Designing a minibinder against a DUF3710 protein

Our target is a DUF3710 domain-containing protein from Mycetocola reblochoni, or possibly one domain of it.

Here is its sequence: MDADDVTDALAPKSDQLTFAHVESGPMEVTLARVEQAKISVSETQLIIHFMEFPGQPLKPGKIISRVIAKVWGKQAREWIGRRMRLYGDPSIKYGGKAVGGVRLSHMSGLEAPRIVEVSAGAGTRARVPLEPLDDPTQPHLSAFAAAASLPELQEAWQAAAAAGVTGNPTVIAAKDKRKDELQEVAEG

And here is the starting binder, 67 residues long: SVKEVAKKIIEELKRRGIKDFSPSGIVYKLWQIFAKGLSFEEMLKLSDELEKIKKELEKVKKELQKQ

Predicted structure:
Amino acid sequence: MDADDVTDALAPKSDQLTFAHVESGPMEVTLARVEQAKISVSETQLIIHFMEFPGQPLKPGKIISRVIAKVWGKQAREWIGRRMRLYGDPSIKYGGKAVGGVRLSHMSGLEAPRIVEVSAGAGTRARVPLEPLDDPTQPHLSAFAAAASLPELQEAWQAAAAAGVTGNPTVIAAKDKRKDELQEVAEG
Amino acid sequence: SVKEVAKKIIEELKRRGIKDFSPSGIVYKLWQIFAKGLSFEEMLKLSDELEKIKKELEKVKKELQKQ
């Protein structure tokens, strides 16, 4: 191997999700873990791990990162267990070459199709159309929100436990939020 | 089991000399089959097992490409 040859350093890293992984068709993924890595003093890169693509996280650009935060909120712990659908766009260029990229088409937690508009830099906006995606946690989140009493919430929680979703941080957060709301009413 | 199915897939890839497969694509299909009905914790465990299988598939692909 020629030590001065940087070809391997120019290739997409095999340790992240790239266009090559989605070029044969769209893939639905479930978020397992979200990390943040500092690139510089003022810049942080999201690293999103999926259950379906272990060891190959998505490192989204600013547009995708902003879309996720706008739809699911700014608390990444509340993204865990949620789902999205990714597809490949072969027209995306890096360094003037059409190497392709990963795009986002569907997110769980939407009730209807939505066009999400986010800053794209230099005073421009990106418009990202999104479709809803089914999510096995959604019926339980809805049941928590609809619970009118602590006993009803406990029943909804037991149903979530029977369905095996109570280890999901998003489910735990929703139950706790409703519990706090119901305790405020009962005390008032 | 997912391990047993993966083992059979690897044996068939070697037997037929198939070099142009996608390890991540195979893992995604295995996920679709085996993740149905699993709890959140069971899904995390499956994901860890699939990572090991993906690494083995990558090794097999490299070995077949040397031939």
């Amino acid at each position: 191997m020629d030590a001065d040859d940087v070809t391997d350093a120019l290739a997409p890293k095999s340790d992240q999700l790239t266009f090559a992984h989605v070029e044969s068709g769209p893939m639905e993924v479930t978020l397992a873990r979200v990390e943040q890595a500092k690139i510089s003093v003022s810049e942080t890169q999201l690293i999103i791990h999926f259950m379906e693509f272990p060891g190959q996280p998505l490192k989204p650009g600013k547009i995708i990162s902003r879309v996720i935060a706008k739809v699911w909120g700014k608390q990444a712990r509340e993204w865990i267990g949620r789902r999205m659908r990714l597809y490949g766009d072969p027209s995306i260029k890096y360094g003037g070459k059409a190497v392709g990229g990963v795009r986002l088409s569907h997110m769980s937690g939407l009730e209807a199709p939505r066009i999400v508009e986010v800053s794209a830099g230099a005073g421009t906006r990106a418009r990202v159309p999104l479709e809803p995606l089914d999510d096995p946690t959604q019926p339980h989140l809805s049941a928590f929100a609809a619970a009118a009493s602590l006993p009803e919430l406990q029943e909804a929680w037991q149903a979530a436990a029977a369905a095996g979703v109570t280890g999901n941080p998003t489910v735990i957060a929703a139950k706790d939020k409703r519990k706090d709301e119901l305790q405020e009413v009962a005390e008032g | 089991s997912v391990k047993e199915v993966a083992k059979k897939i690897i044996e068939e890839l070697k037997r037929r000399g198939i070099k142009d497969f996608s390890p991540s694509g195979i893992v995604y299909k295995l996920w679709q089959i085996f993740a149905k009905g699993l709890s959140f914790e069971e899904m995390l465990k499956l994901s860890d097992e699939l990572e090991k299988i993906k690494k083995e598939l990558e090794k097999v692909k490299k070995e077949l490409q040397k031939q």

The site centres on a target loop running from M51 through E52, F53 and P54 to Q56. Beside it lie a strand carrying M27 and E28, and a patch around G164 and P169. The binder meets this surface with its second and third helices and the loop between them.

Every structure I describe, and every gain, loss or tie, is a computational estimate rather than a measurement. Each trial puts mutations into the best design so far, which we'll call the template.

1. We begin with Y28A and E51G, after which the binder shows a large predicted loss in affinity relative to the template. In the second helix, binder Y28 lies against target M27, E52 and F53 and hydrogen-bonds to the backbone of target E28. In the third, binder E51 rests on target P54. The variant cannot be placed reliably, so we have no new contacts to read. Losing the ring is a plausible cause, but glycine may also loosen the helix.

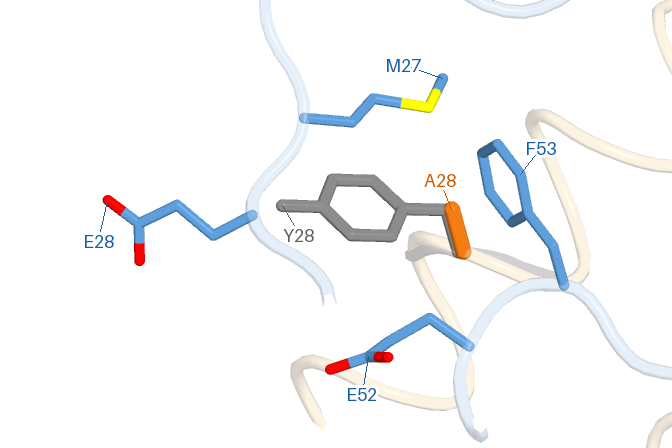
Y28A, laid onto the earlier pose near target M27, E28, E52 and F53, with the old side chain gray, the new one orange and target residues blue. Dashes in these pictures mark polar contacts in a single prediction; a bond that most other predictions lack is treated as absent in the text.

2. In the S24T, Y28L and L44Y variant, predicted recognition of the target is poorer than in the template. Binder S24 normally hydrogen-bonds to target Q56, and binder L44 touches target M51. Again no dependable pose emerges. Leucine at 28 lacks both the ring and the hydroxyl, while the other two mutations add bulk, and we cannot apportion the blame.

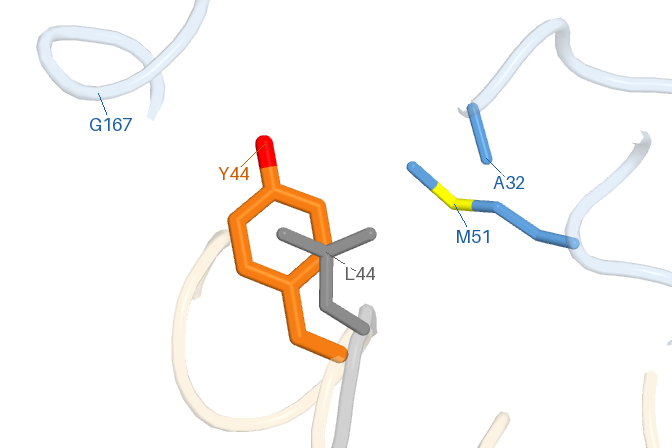
L44Y, laid onto the earlier pose near target A32, M51 and G167.

3. After Y28R alone, the binder is expected to hold the target far more loosely than the template does. You might think arginine would suit the nearby target glutamates, E28 and E52, but the model finds no convincing pose. I infer that a flexible, charged chain cannot replace a flat ring lying against target M27 and F53.

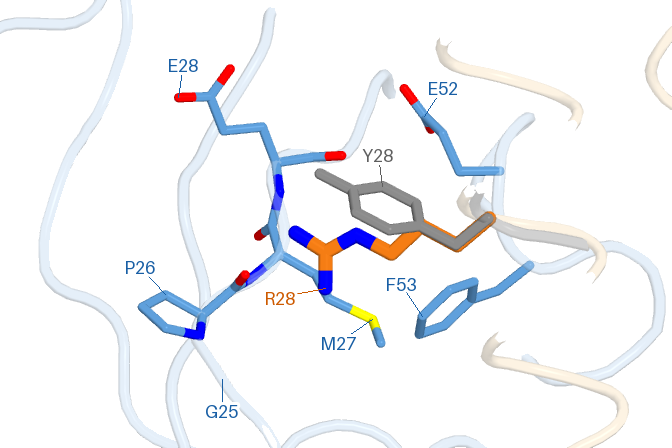
Y28R, laid onto the earlier pose near target M27, E28, E52 and F53.

4. With V27I and L44F, we see a large computed loss in affinity. Binder V27 only grazes target E52 and P54, while binder L44 sits on target M51. Both replacements are still hydrophobic but larger, and the binding mode becomes uncertain. Crowding is possible, though no new contacts are available to show it. We still have our starting template.

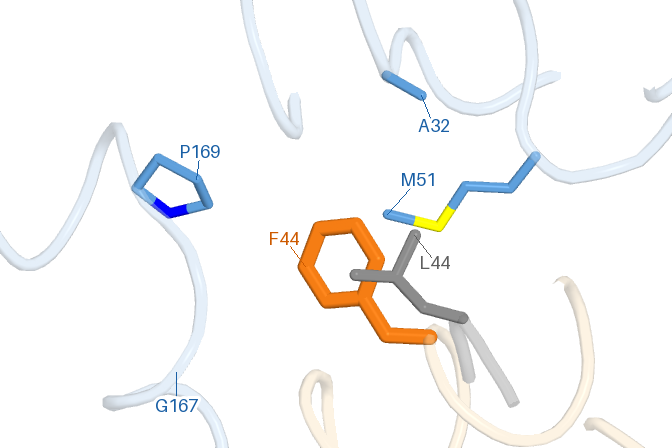
L44F near target A32, M51, G167 and P169.

5. In the W31F variant, predicted recognition is greatly improved over the template. The tryptophan, in the second helix, lies against target M51 and E52 and hydrogen-bonds to E52. Phenylalanine keeps the packing and gives up the bond. Meanwhile, binder V27 gains contact with target P54, binder F40 with target G81, and binder L44 with target A32. The smaller ring seems to let both helices settle closer, which apparently outweighs the lost hydrogen bond. W31F enters the template.

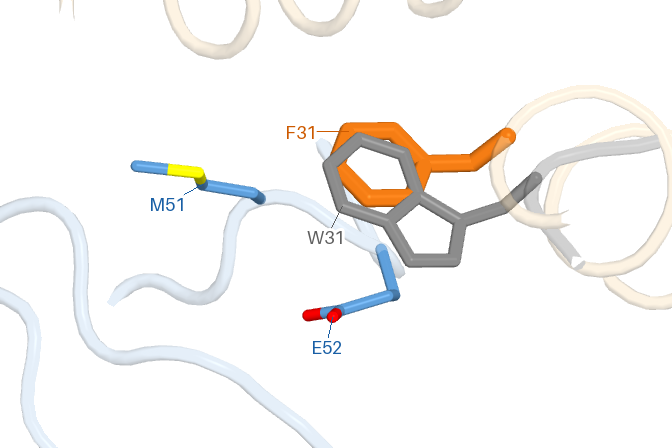
W31F beside target M51 and E52.

6. After S24H and M43Y, the modelled binder holds on far more loosely than the template does. Binder S24 now rests against target F53, and binder M43, in the third helix, against target M51. With rings at both positions, there is no trustworthy pose. Either ring might be too bulky for its place.

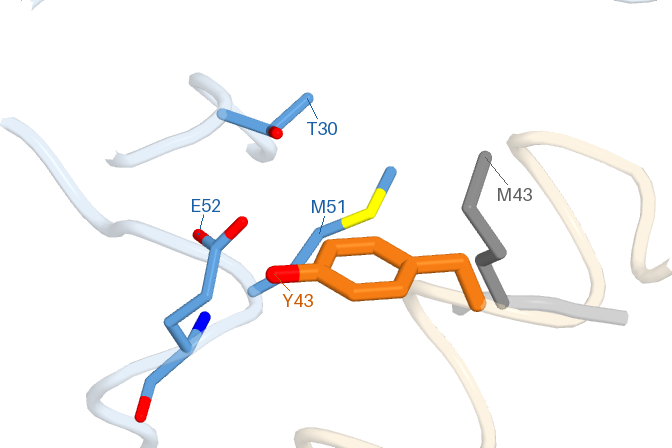
M43Y, laid onto the earlier pose near target T30, M51 and E52.

7. S24Y on its own brings a large predicted loss in affinity. Where serine touches target F53, tyrosine reaches target H21, F53 and Q56. So the residue touches more, yet the design fares worse, and the contacts alone don't explain why. My guess is that a large side chain here disturbs how the rest of the helix sits.

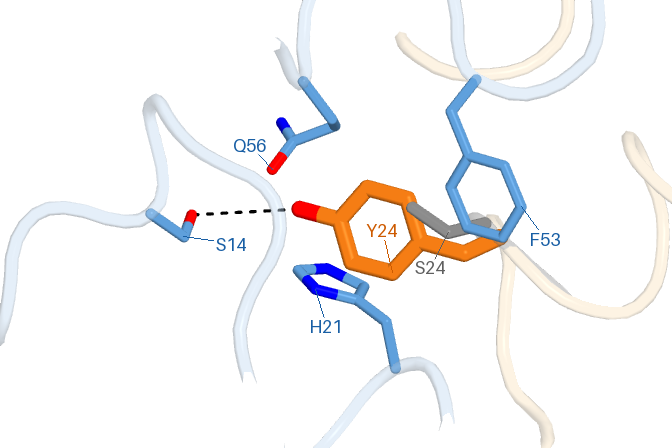
S24Y among target S14, H21, F53 and Q56.

8. In the Y28W variant, computed recognition is far poorer than in the template. Tryptophan is aromatic and can donate a hydrogen bond, but it is wider than tyrosine and its donor points elsewhere. No reliable pose replaces the tyrosine's packing and its bond to the target E28 backbone. Being aromatic, it appears, is not enough.

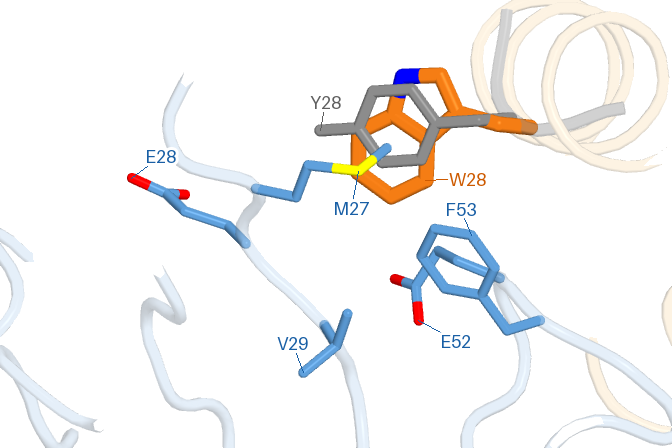
Y28W near target M27, E28, V29, E52 and F53.

9. After G25H and E51R, the binder is predicted to hold on more tightly than the template does. Binder G25, in the second helix, has no lasting contact, whereas histidine hydrogen-bonds to the backbone of target H21 and leans on target M27. Arginine at binder position 51 rests on target P54, as glutamate did. The new contacts may help, as may removing a helical glycine or a negative charge near an acidic target surface. We can't separate these effects, and both mutations go forward.

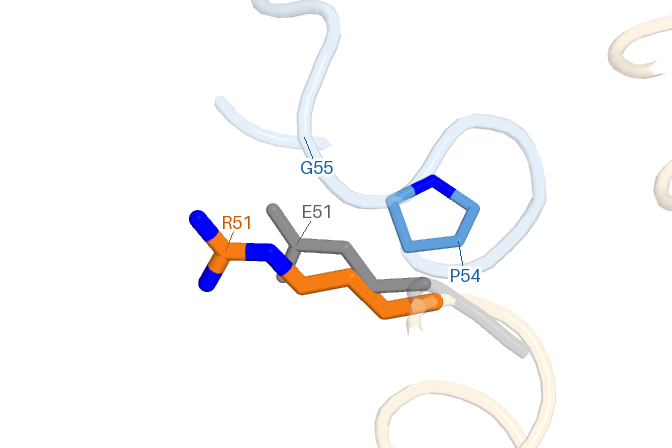
E51R beside target P54 and G55.

10. With Y28L and K54Y, the binder shows a large predicted loss in affinity. Binder K54, in the third helix, hydrogen-bonds to target Q56 and to the backbone of target P54. This variant replaces both that lysine and the tyrosine at 28, and it has no well-defined pose. Two anchoring side chains change at once, so either could be responsible.

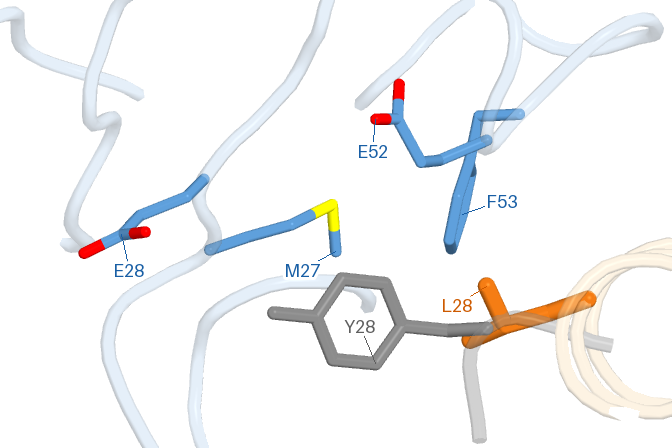
Y28L near target M27, E28, E52 and F53.

11. In the M43K variant, predicted recognition is about equal to that of the template. Lysine lies against target M51 just as methionine does, presumably using the hydrocarbon part of its chain. This position seems to tolerate a charge on a slender side chain. The template stays as it is.

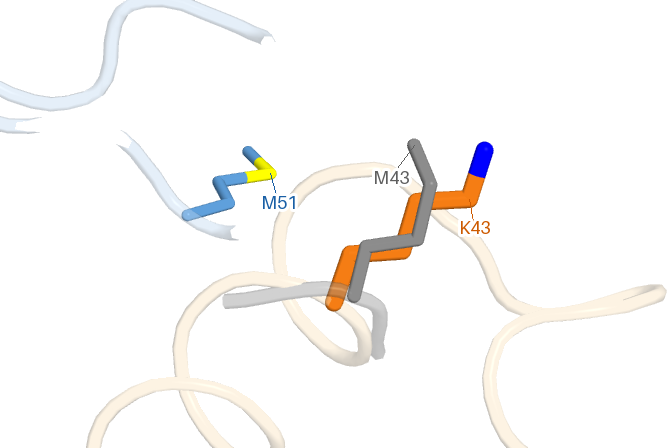
M43K beside target M51.

12. After M43K, R51L and K54R together, the binder is expected to hold on more tightly than the template does. Binder K43 still touches target M51, and binder L51 offers target P54 a nonpolar partner. Arginine at 54 keeps the hydrogen bond to the P54 backbone, packs against target Q56 without the former bond to it, and adds a salt bridge to target D15. Since M43K alone was neutral, the gain probably comes from the other two. The salt bridge is an attractive explanation, but it is not tested separately. All three join the template.

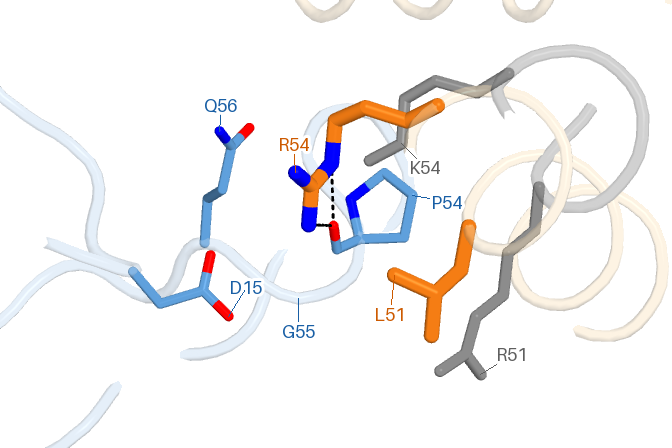
K54R and R51L near target D15, P54, G55 and Q56.

13. With L38Q, F40M and L51K, we get a predicted loss in affinity. Binder position 38, in the loop, makes no lasting contact either way, and binder K51 touches target P54 and G55. The bigger change is at the start of the third helix. Binder F40 covers target M51, G81, G167, N168 and P169, with a backbone hydrogen bond to target G164. Methionine touches only target M51, I80 and G81, and that bond disappears. Binder S39 also loses G164, though binder L44 picks up target A32. Letting go of the patch from G164 to P169 is the likeliest cause.

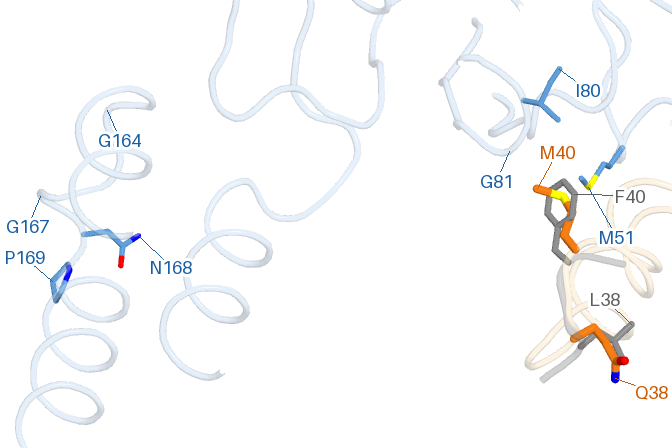
F40M and L38Q near target M51, I80, G81, G164, G167, N168 and P169.

14. In the H25N, L51G and K52E variant, computed recognition roughly matches the template. Binder N25 loses the histidine's backbone hydrogen bond and only brushes target H21, S24 and M27. Binder G51 hardly reaches target P54, and binder position 52 stays out of steady contact. The thinner contacts don't explain a tie, but they suggest that neither H25 nor L51 is essential. We keep the template.

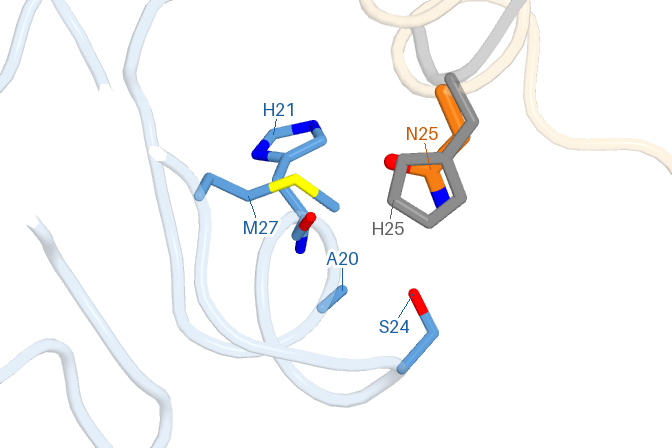
H25N near target A20, H21, S24 and M27.

15. After S24F, Y28F and R54Y, the binder is predicted to hold on far more loosely than the template does. Binder F24 spreads across target L17, H21, M27, F53 and Q56 but loses the serine's hydrogen bond to Q56. Binder F28 keeps its packing but, lacking a hydroxyl, loses the bond to the target E28 backbone. Binder Y54 bonds to Q56 while giving up both the D15 salt bridge and the P54 backbone bond. Extra packing apparently fails to repay those polar losses, although we cannot single out one mutation.

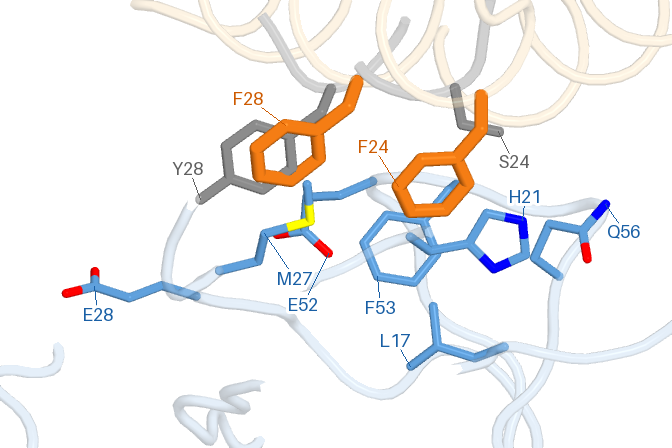
S24F and Y28F among target L17, H21, M27, E28, E52, F53 and Q56.

The best design is therefore the one from trial 12, which differs from the start by G25H, W31F, M43K, E51L and K54R. Its modelled interface is confident, and its predicted binding is far better than the starting binder's.

Here is its sequence: SVKEVAKKIIEELKRRGIKDFSPSHIVYKLFQIFAKGLSFEEKLKLSDELLKIRKELEKVKKELQKQ

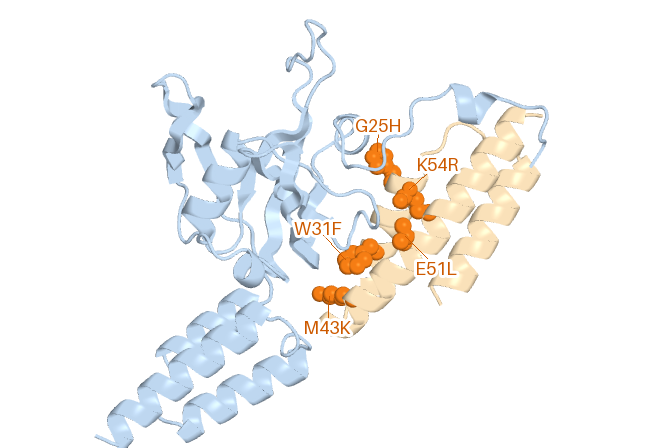
The final complex, with the target pale blue, the binder pale orange and side chains that differ from the start as orange spheres.

So what does this target want from a binder? The predictions favor tyrosine at 28, with its ring against target M27 and F53 and a hydrogen bond to the target E28 backbone; every variant replacing it fares worse. They favor phenylalanine over tryptophan at 31, against target M51 and E52. They also appear to favor phenylalanine at 40, reaching toward target P169, and arginine at 54, linking target D15 with the P54 backbone.

Around these anchors, the predictions favor modest side chains: serine at 24, valine at 27 and leucine at 44. Binder position 43 accepts methionine or lysine, and positions 25 and 51 look more forgiving. What they discourage is a ring at 24 and, less certainly because other mutations came along, extra bulk at 27, 43 or 44, or tyrosine at 54. On this surface, a close fit seems to count for more than a larger side chain.